Researcher: The binder covers a stretch of helices and loops on a uracil DNA glycosylase superfamily protein from Spirosoma, meeting it with strands, loops and a helix of its own.

The target is MQEPFFEPWVGENYPSQAPKILVLGESHYGKPEWYTPAFTQYVVKDWALCQKGSSPFFTKIAKILLGKPYEWISLEEEHKLWNRVAFYNYVQQFVGDGPRMRPTPEMWAEAEEALDYVIAQLTPDIVIVTGKELGYHVGTFEKKYTGPAKFCYWTHPSARAFKKEDAVKAFDEAKNNYAK

The starting design, a 70-residue minibinder, is SLLLDDPDMFVFELVGPDDPDNQDDVLQDIGHMLEIVKEKDLVFVTSWVSVEDIDGGDTTIQTFIKRKRQ

Structure prediction before any mutation:
């Protein structure tokens, strides 16, 4: 196990939740001068809590986890959701300037050790996995994982292939089957 | 923040505006943007479209860059 370089976002209300939900993204992209342990905190504050903008990645996830996949949610509802969950990106280095740059095998191997550490520390009941390539790597980890957490696999929420009904179904299954 | 070099810049992302299955989410994202623009008294500067290959599919991302009026 190895502590992640990027400190996970842990919502202030995460410890009191049932189920405890960890949301996994794939990768951070950015300039070398942004490479800091706090980077994920800035990402969540800026785009999930909308302090410097917004991103549909965070809004779509929030709607599904709130049980409102087909409804508009307010900024307040979205902010409350992100204060209930944990979030981090699996890959622990900046991959490059943009998402067409892909993680290296070494980055994927480093990420697996970090996930093991994060699950041990946060004890999530459900892990939401957001992306097909991410799901391949996390699925390999899950095959040797012996803990109680349920893994819920989605396509990437910003991808054209993302089907909200499939994500909802996978999440409902995880909610019905996690260790209560 | 990712925009540490410009304290007055705000960036709003839209994904899949041409996908009919995504239209309600795009409209909600526009609504949140307009609420923030009004609350913070922002001025629209520019927007552009980029295409990212996310998870093997085509995705259109629009970035709106906002500056406070001086």
């Amino acid at each position: 196990m190895q502590e992640p370089f990027f400190e996970p976002w842990v919502g202030e209300n995460y410890p009191s939740q049932a189920p405890k939900i960890l949301v996994l993204g794939e990768s951070h992209y950015g300039k070398p001068e942004w490479y800091t342990p706090a980077f994920t905190q800035y990402v969540v504050k800026d785009w999930a809590l909308c302090q410097k903008g917004s991103s549909p990645f965070f809004t779509k996830i929030a709607k599904i986890l709130l049980g409102k996949p087909y409804e508009w949610i307010s900024l307040e509802e979205e902010h409350k959701l992100w204060n209930r969950v944990a979030f981090y990106n699996y890959v622990q280095q900046f991959v490059g300037d943009g998402p067409r740059m892909r993680p290296t095998p070494e980055m994927w191997a480093e990420a697996e050790e970090a996930l093991d550490y994060v699950i041990a520390q946060l004890t999530p009941d459900i892990v939401i996995v957001t992306g097909k390539e991410l799901g391949y790597h996390v699925g390999t980890f899950e095959k040797k994982y012996t803990g109680p957490a349920k893994f819920c696999y989605w396509t990437h929420p910003s991808a054209r292939a993302f089907k909200k009904e499939d994500a909802v179904k996978a999440f409902d299954e995880a909610k019905n089957n996690y260790a209560k | 923040s990712l925009l540490l070099d410009d304290p007055d810049m705000f960036v709003f992302e839209l994904v899949g505006p041409d996908d009919p299955d995504n239209q309600d989410d795009v409209l909600q994202d526009i609504g949140h943007m307009l609420e923030i623009v009004k609350e913070k008294d922002l001025v629209f500067v520019t927007s552009w479209v980029s295409v990212e290959d996310i998870d093997g599919g085509d995705t259109t991302i629009q970035t709106f860059i906002k500056r406070k009026r001086q």

Modeller: Every structure here is a computed model, and every binding outcome is predicted from such models rather than measured. Each trial changes one binder residue in the baseline, the best design so far.

Researcher: F10, in the binder's first strand, rests against target Q51 and K52. What does F10G do?

Modeller: It is predicted to impair binding severely, and the complex cannot be modelled reliably. Glycine probably both removes the ring's contact and loosens the strand.

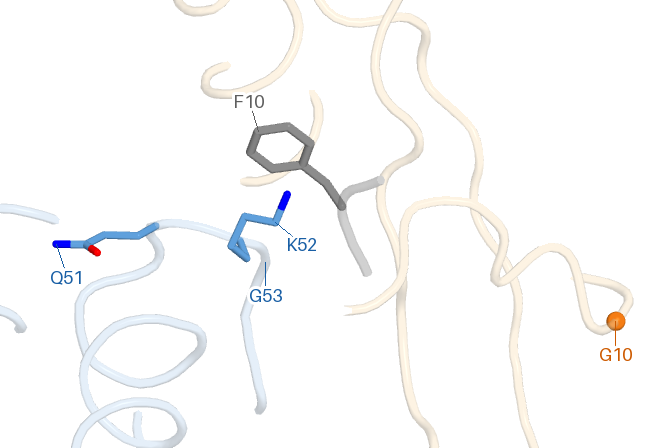
F10G laid onto the earlier pose near target Q51, K52 and G53, with the old side chain gray, the new one orange and target residues blue. These views use one predicted model apiece and draw its polar contacts as dashes; the text counts only contacts that most of the models share.

Researcher: Loop residue P7 hydrogen-bonds through its backbone to target K52. What about P7Q?

Modeller: That comes out behind in the prediction, with an uncertain placement. Glutamine has the same backbone carbonyl, so proline's contribution may be the stiffness that positions it.

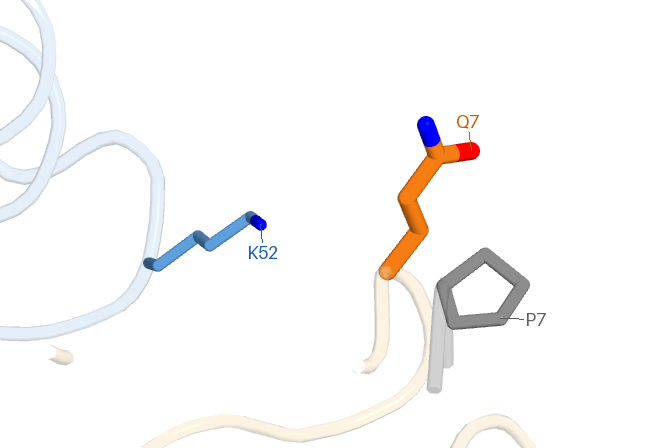
P7Q beside target K52.

Researcher: S1, at the binder's tip, has no consistent target contact. And S1H?

Modeller: It is predicted to be tolerated, with little change. Histidine finds no lasting partner either, which probably explains the indifference. The starting design remains the baseline.

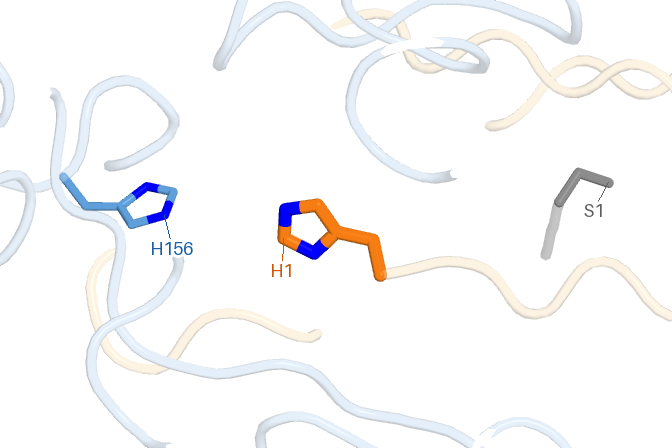
S1H with target H156, the old binder laid onto the new pose.

Researcher: I36, in the binder's helix, touches target L75. How does I36W fare?

Modeller: The prediction puts it far behind, without a dependable pose. Tryptophan is hydrophobic too, but its broad ring may not fit where isoleucine does.

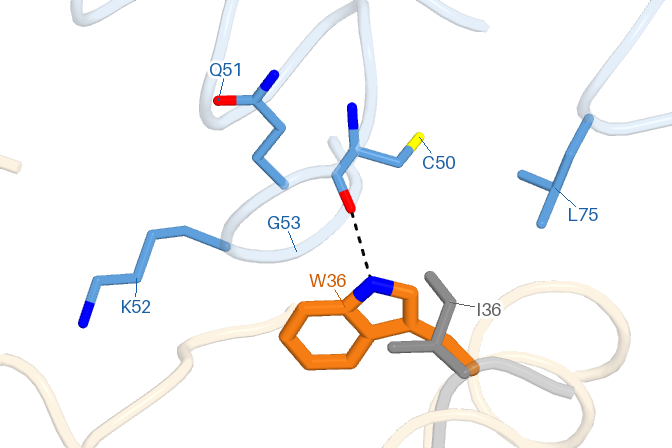
I36W near target C50, Q51, K52, G53 and L75.

Researcher: And I36L, at that same contact with target L75?

Modeller: It is predicted to be damaging, though less so, and the pose is again uncertain. Leucine matches isoleucine in size but branches farther from the backbone, suggesting that shape matters here.

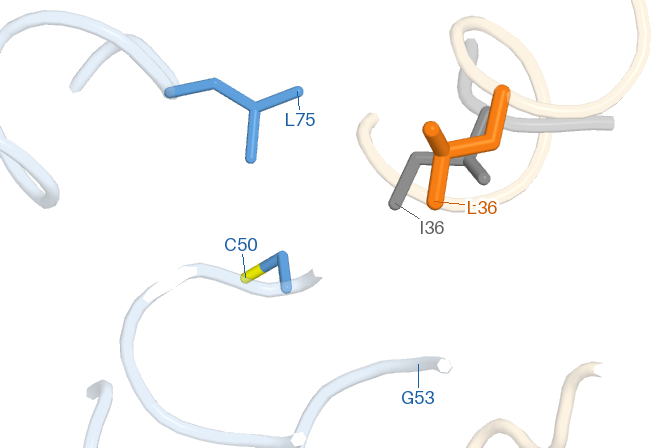
I36L near target C50, G53 and L75.

Researcher: Q28, in the same helix, lies against target W72 and I73 and hydrogen-bonds to the I73 backbone. What happens with Q28H?

Modeller: It comes out far ahead in the prediction and becomes the baseline. Histidine keeps the hydrogen bond and the W72 contact, while trading its packing against I73 for target K63. Binder D24 also gains contact and a hydrogen bond with W72. A flat, polar ring probably suits this spot because it can pack and donate a hydrogen bond at once.

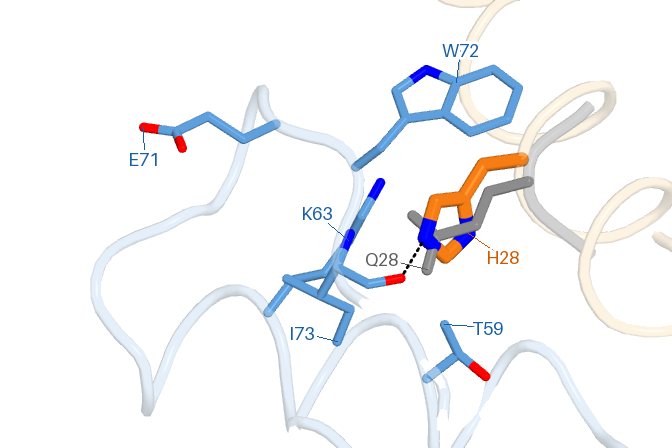
Q28H among target T59, K63, E71, W72 and I73.

Researcher: L14, in the first strand, only grazes target P56. What about L14S?

Modeller: A large loss of binding is predicted. Serine grazes P56 too, so the local contacts don't explain it. Elsewhere, contacts shift, with binder L4 leaving target W34 and Y42, and binder D18 no longer lying against target R160. Leucine may support the binder's own fold.

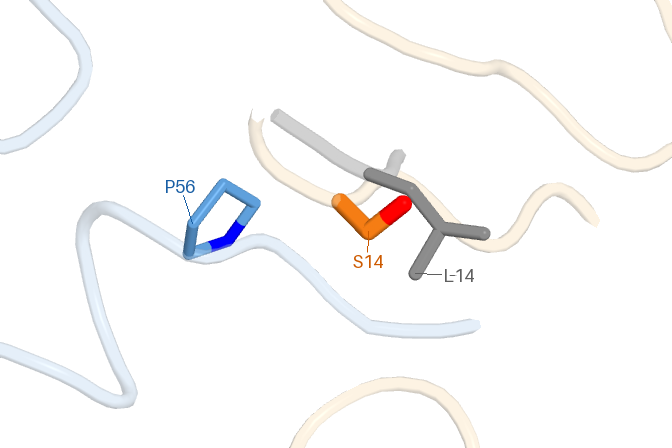
L14S beside target P56.

Researcher: E52, in the binder's second strand, touches target P99 and shares a backbone hydrogen bond with target R100. What does E52F do?

Modeller: It is predicted to improve binding, so the baseline now carries Q28H and E52F. Phenylalanine keeps the P99 contact without the R100 bond, and nearby binder I54 moves from target R102 to H156 and A159. An aromatic face is plausibly a better partner for proline's ring than a charged glutamate.

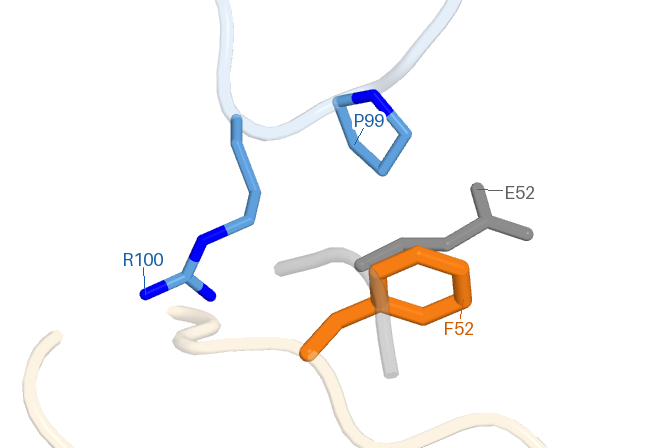
E52F beside target P99 and R100.

Researcher: E13, in the first strand, pairs its backbone with target S54, and touches and hydrogen-bonds to target S55. How about E13N?

Modeller: That is predicted to be highly damaging. The backbone pairing survives, but both S55 interactions disappear. Asparagine is shorter and uncharged, and probably cannot reproduce glutamate's reach and strong hydrogen bonding.

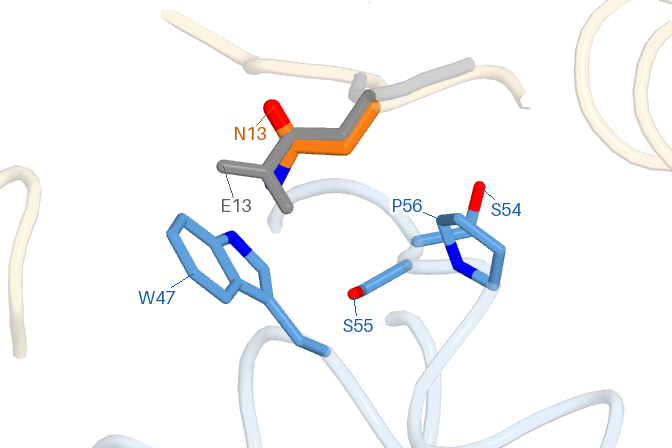
E13N near target W47, S54, S55 and P56.

Researcher: Helix residue H32 hydrogen-bonds to the target's I73 backbone and touches L75. And H32R?

Modeller: It comes out about level in the prediction, so the baseline keeps histidine. Arginine preserves both interactions and adds a salt bridge to target E78, while binder T59 loses its hydrogen bond to target R160. The changes may offset each other, or the salt bridge may be worth little in water.

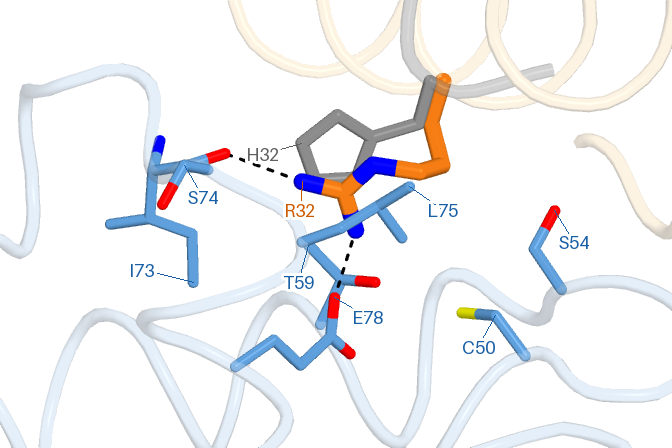
H32R among target C50, S54, T59, I73, S74, L75 and E78.

Researcher: Neighbouring G31 makes no regular contact with the target. What about G31D?

Modeller: Predicted binding is essentially unchanged, and the mutation is not kept. Aspartate reaches target W72, but a carboxylate probably gains little from lying against an aromatic ring.

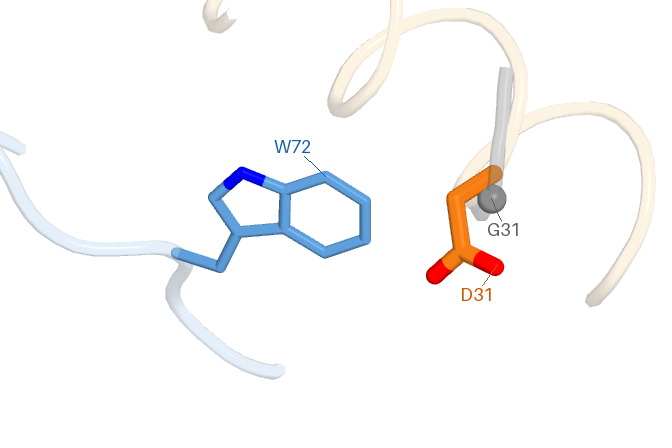
G31D beside target W72.

Researcher: The binder's T59, in its third strand, hydrogen-bonds to the backbone of target R160. What does T59S do?

Modeller: It is predicted to be tolerated without a gain, so threonine stays. Serine retains the bond and touches target A159. The shared hydroxyl is probably what counts.

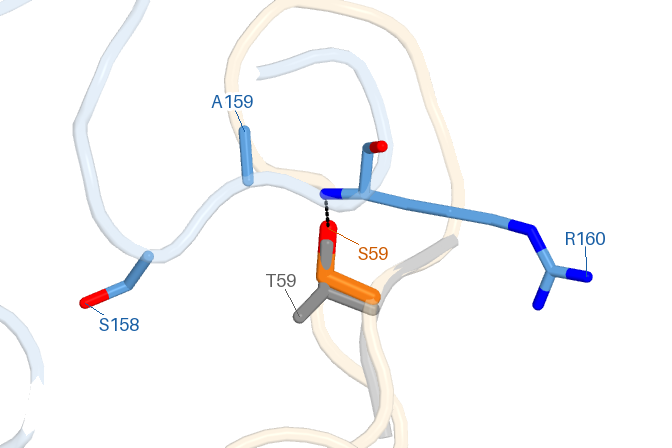
Binder T59S near target S158, A159 and R160.

Researcher: In the current baseline, F10 lies against target K52. How does F10Y fare?

Modeller: Neither ahead nor behind in the prediction, leaving the baseline as it is. Tyrosine makes the same contact, presumably with the same ring, and its hydroxyl finds no target partner.

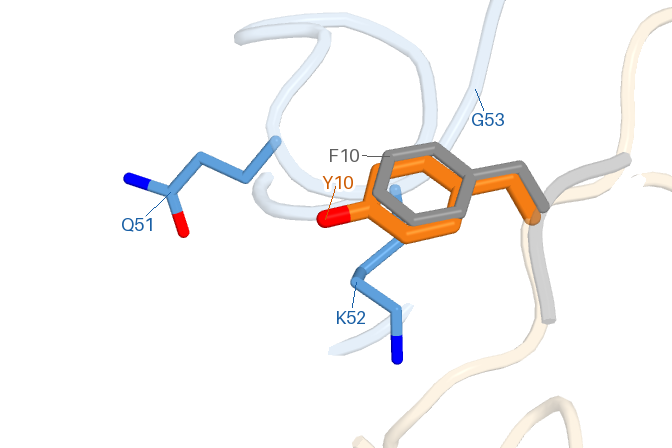
F10Y near target Q51, K52 and G53.

Researcher: H28 touches target K63 and W72 and hydrogen-bonds to the I73 backbone. What about H28L?

Modeller: It is predicted to impair binding. Leucine keeps only W72, and binder D24 loses its hydrogen bond to that residue. Hydrophobic contact alone seems insufficient here. Glutamine made the I73 bond too, so histidine's advantage likely comes from combining that bond with its ring.

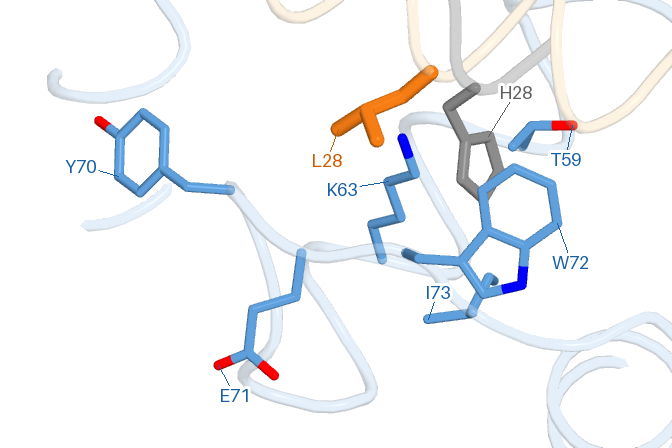
H28L among target T59, K63, Y70, E71, W72 and I73.

Researcher: And F10K, replacing the ring that rests on target K52?

Modeller: It comes out far behind in the prediction, with no trustworthy pose. Lysine would set a positive charge beside K52. Together with glycine and tyrosine, it suggests that this position needs an aromatic ring.

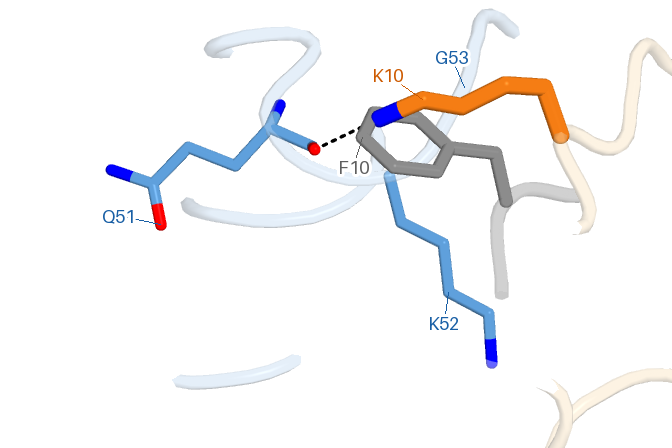
F10K near target Q51, K52 and G53.

Researcher: Which design is best overall?

Modeller: The one carrying Q28H and E52F. It comes out far ahead of the start in the prediction, with a confidently modelled interface.

Its sequence is SLLLDDPDMFVFELVGPDDPDNQDDVLHDIGHMLEIVKEKDLVFVTSWVSVFDIDGGDTTIQTFIKRKRQ

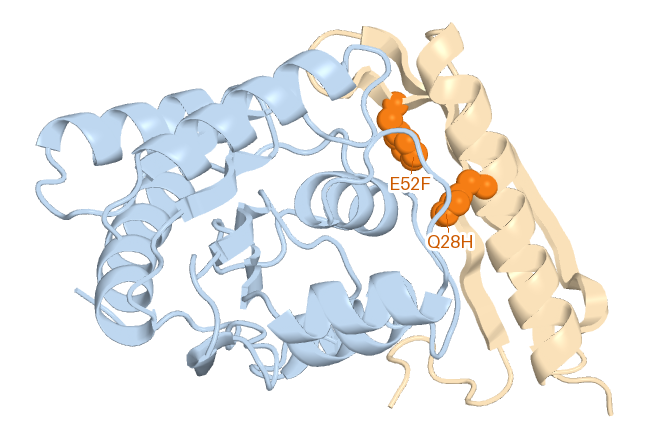
The final complex, target pale blue and binder pale orange, with the side chains that differ from the start as orange spheres.

Researcher: So what does this target want from a binder?

Modeller: The predictions favor a strand paired with the target's K52 to S54 loop through the backbones of binder V11 and E13. Around that pairing they favor proline at binder position 7, phenylalanine or tyrosine at 10, glutamate at 13 to reach target S55, and leucine at 14.

On the binder's helix, they favor histidine at 28 against target K63 and W72, histidine or arginine at 32 bonding to the target's I73 backbone, and isoleucine at 36 against target L75. Phenylalanine at binder 52 suits target P99, and either threonine or serine at binder 59 serves the target's R160 backbone. Binder D25, which forms salt bridges with target K60, K63 and K164, and binder D55, beside target K132 and H156, also carry the modelled interface, though neither is varied here.

The predictions argue against removing the ring at binder position 10, shortening 13 to asparagine, or giving up the hydrogen bond at 28. They also caution against assuming that a similar residue will serve at 36, or that a residue with little target contact, such as binder L14, is free to change.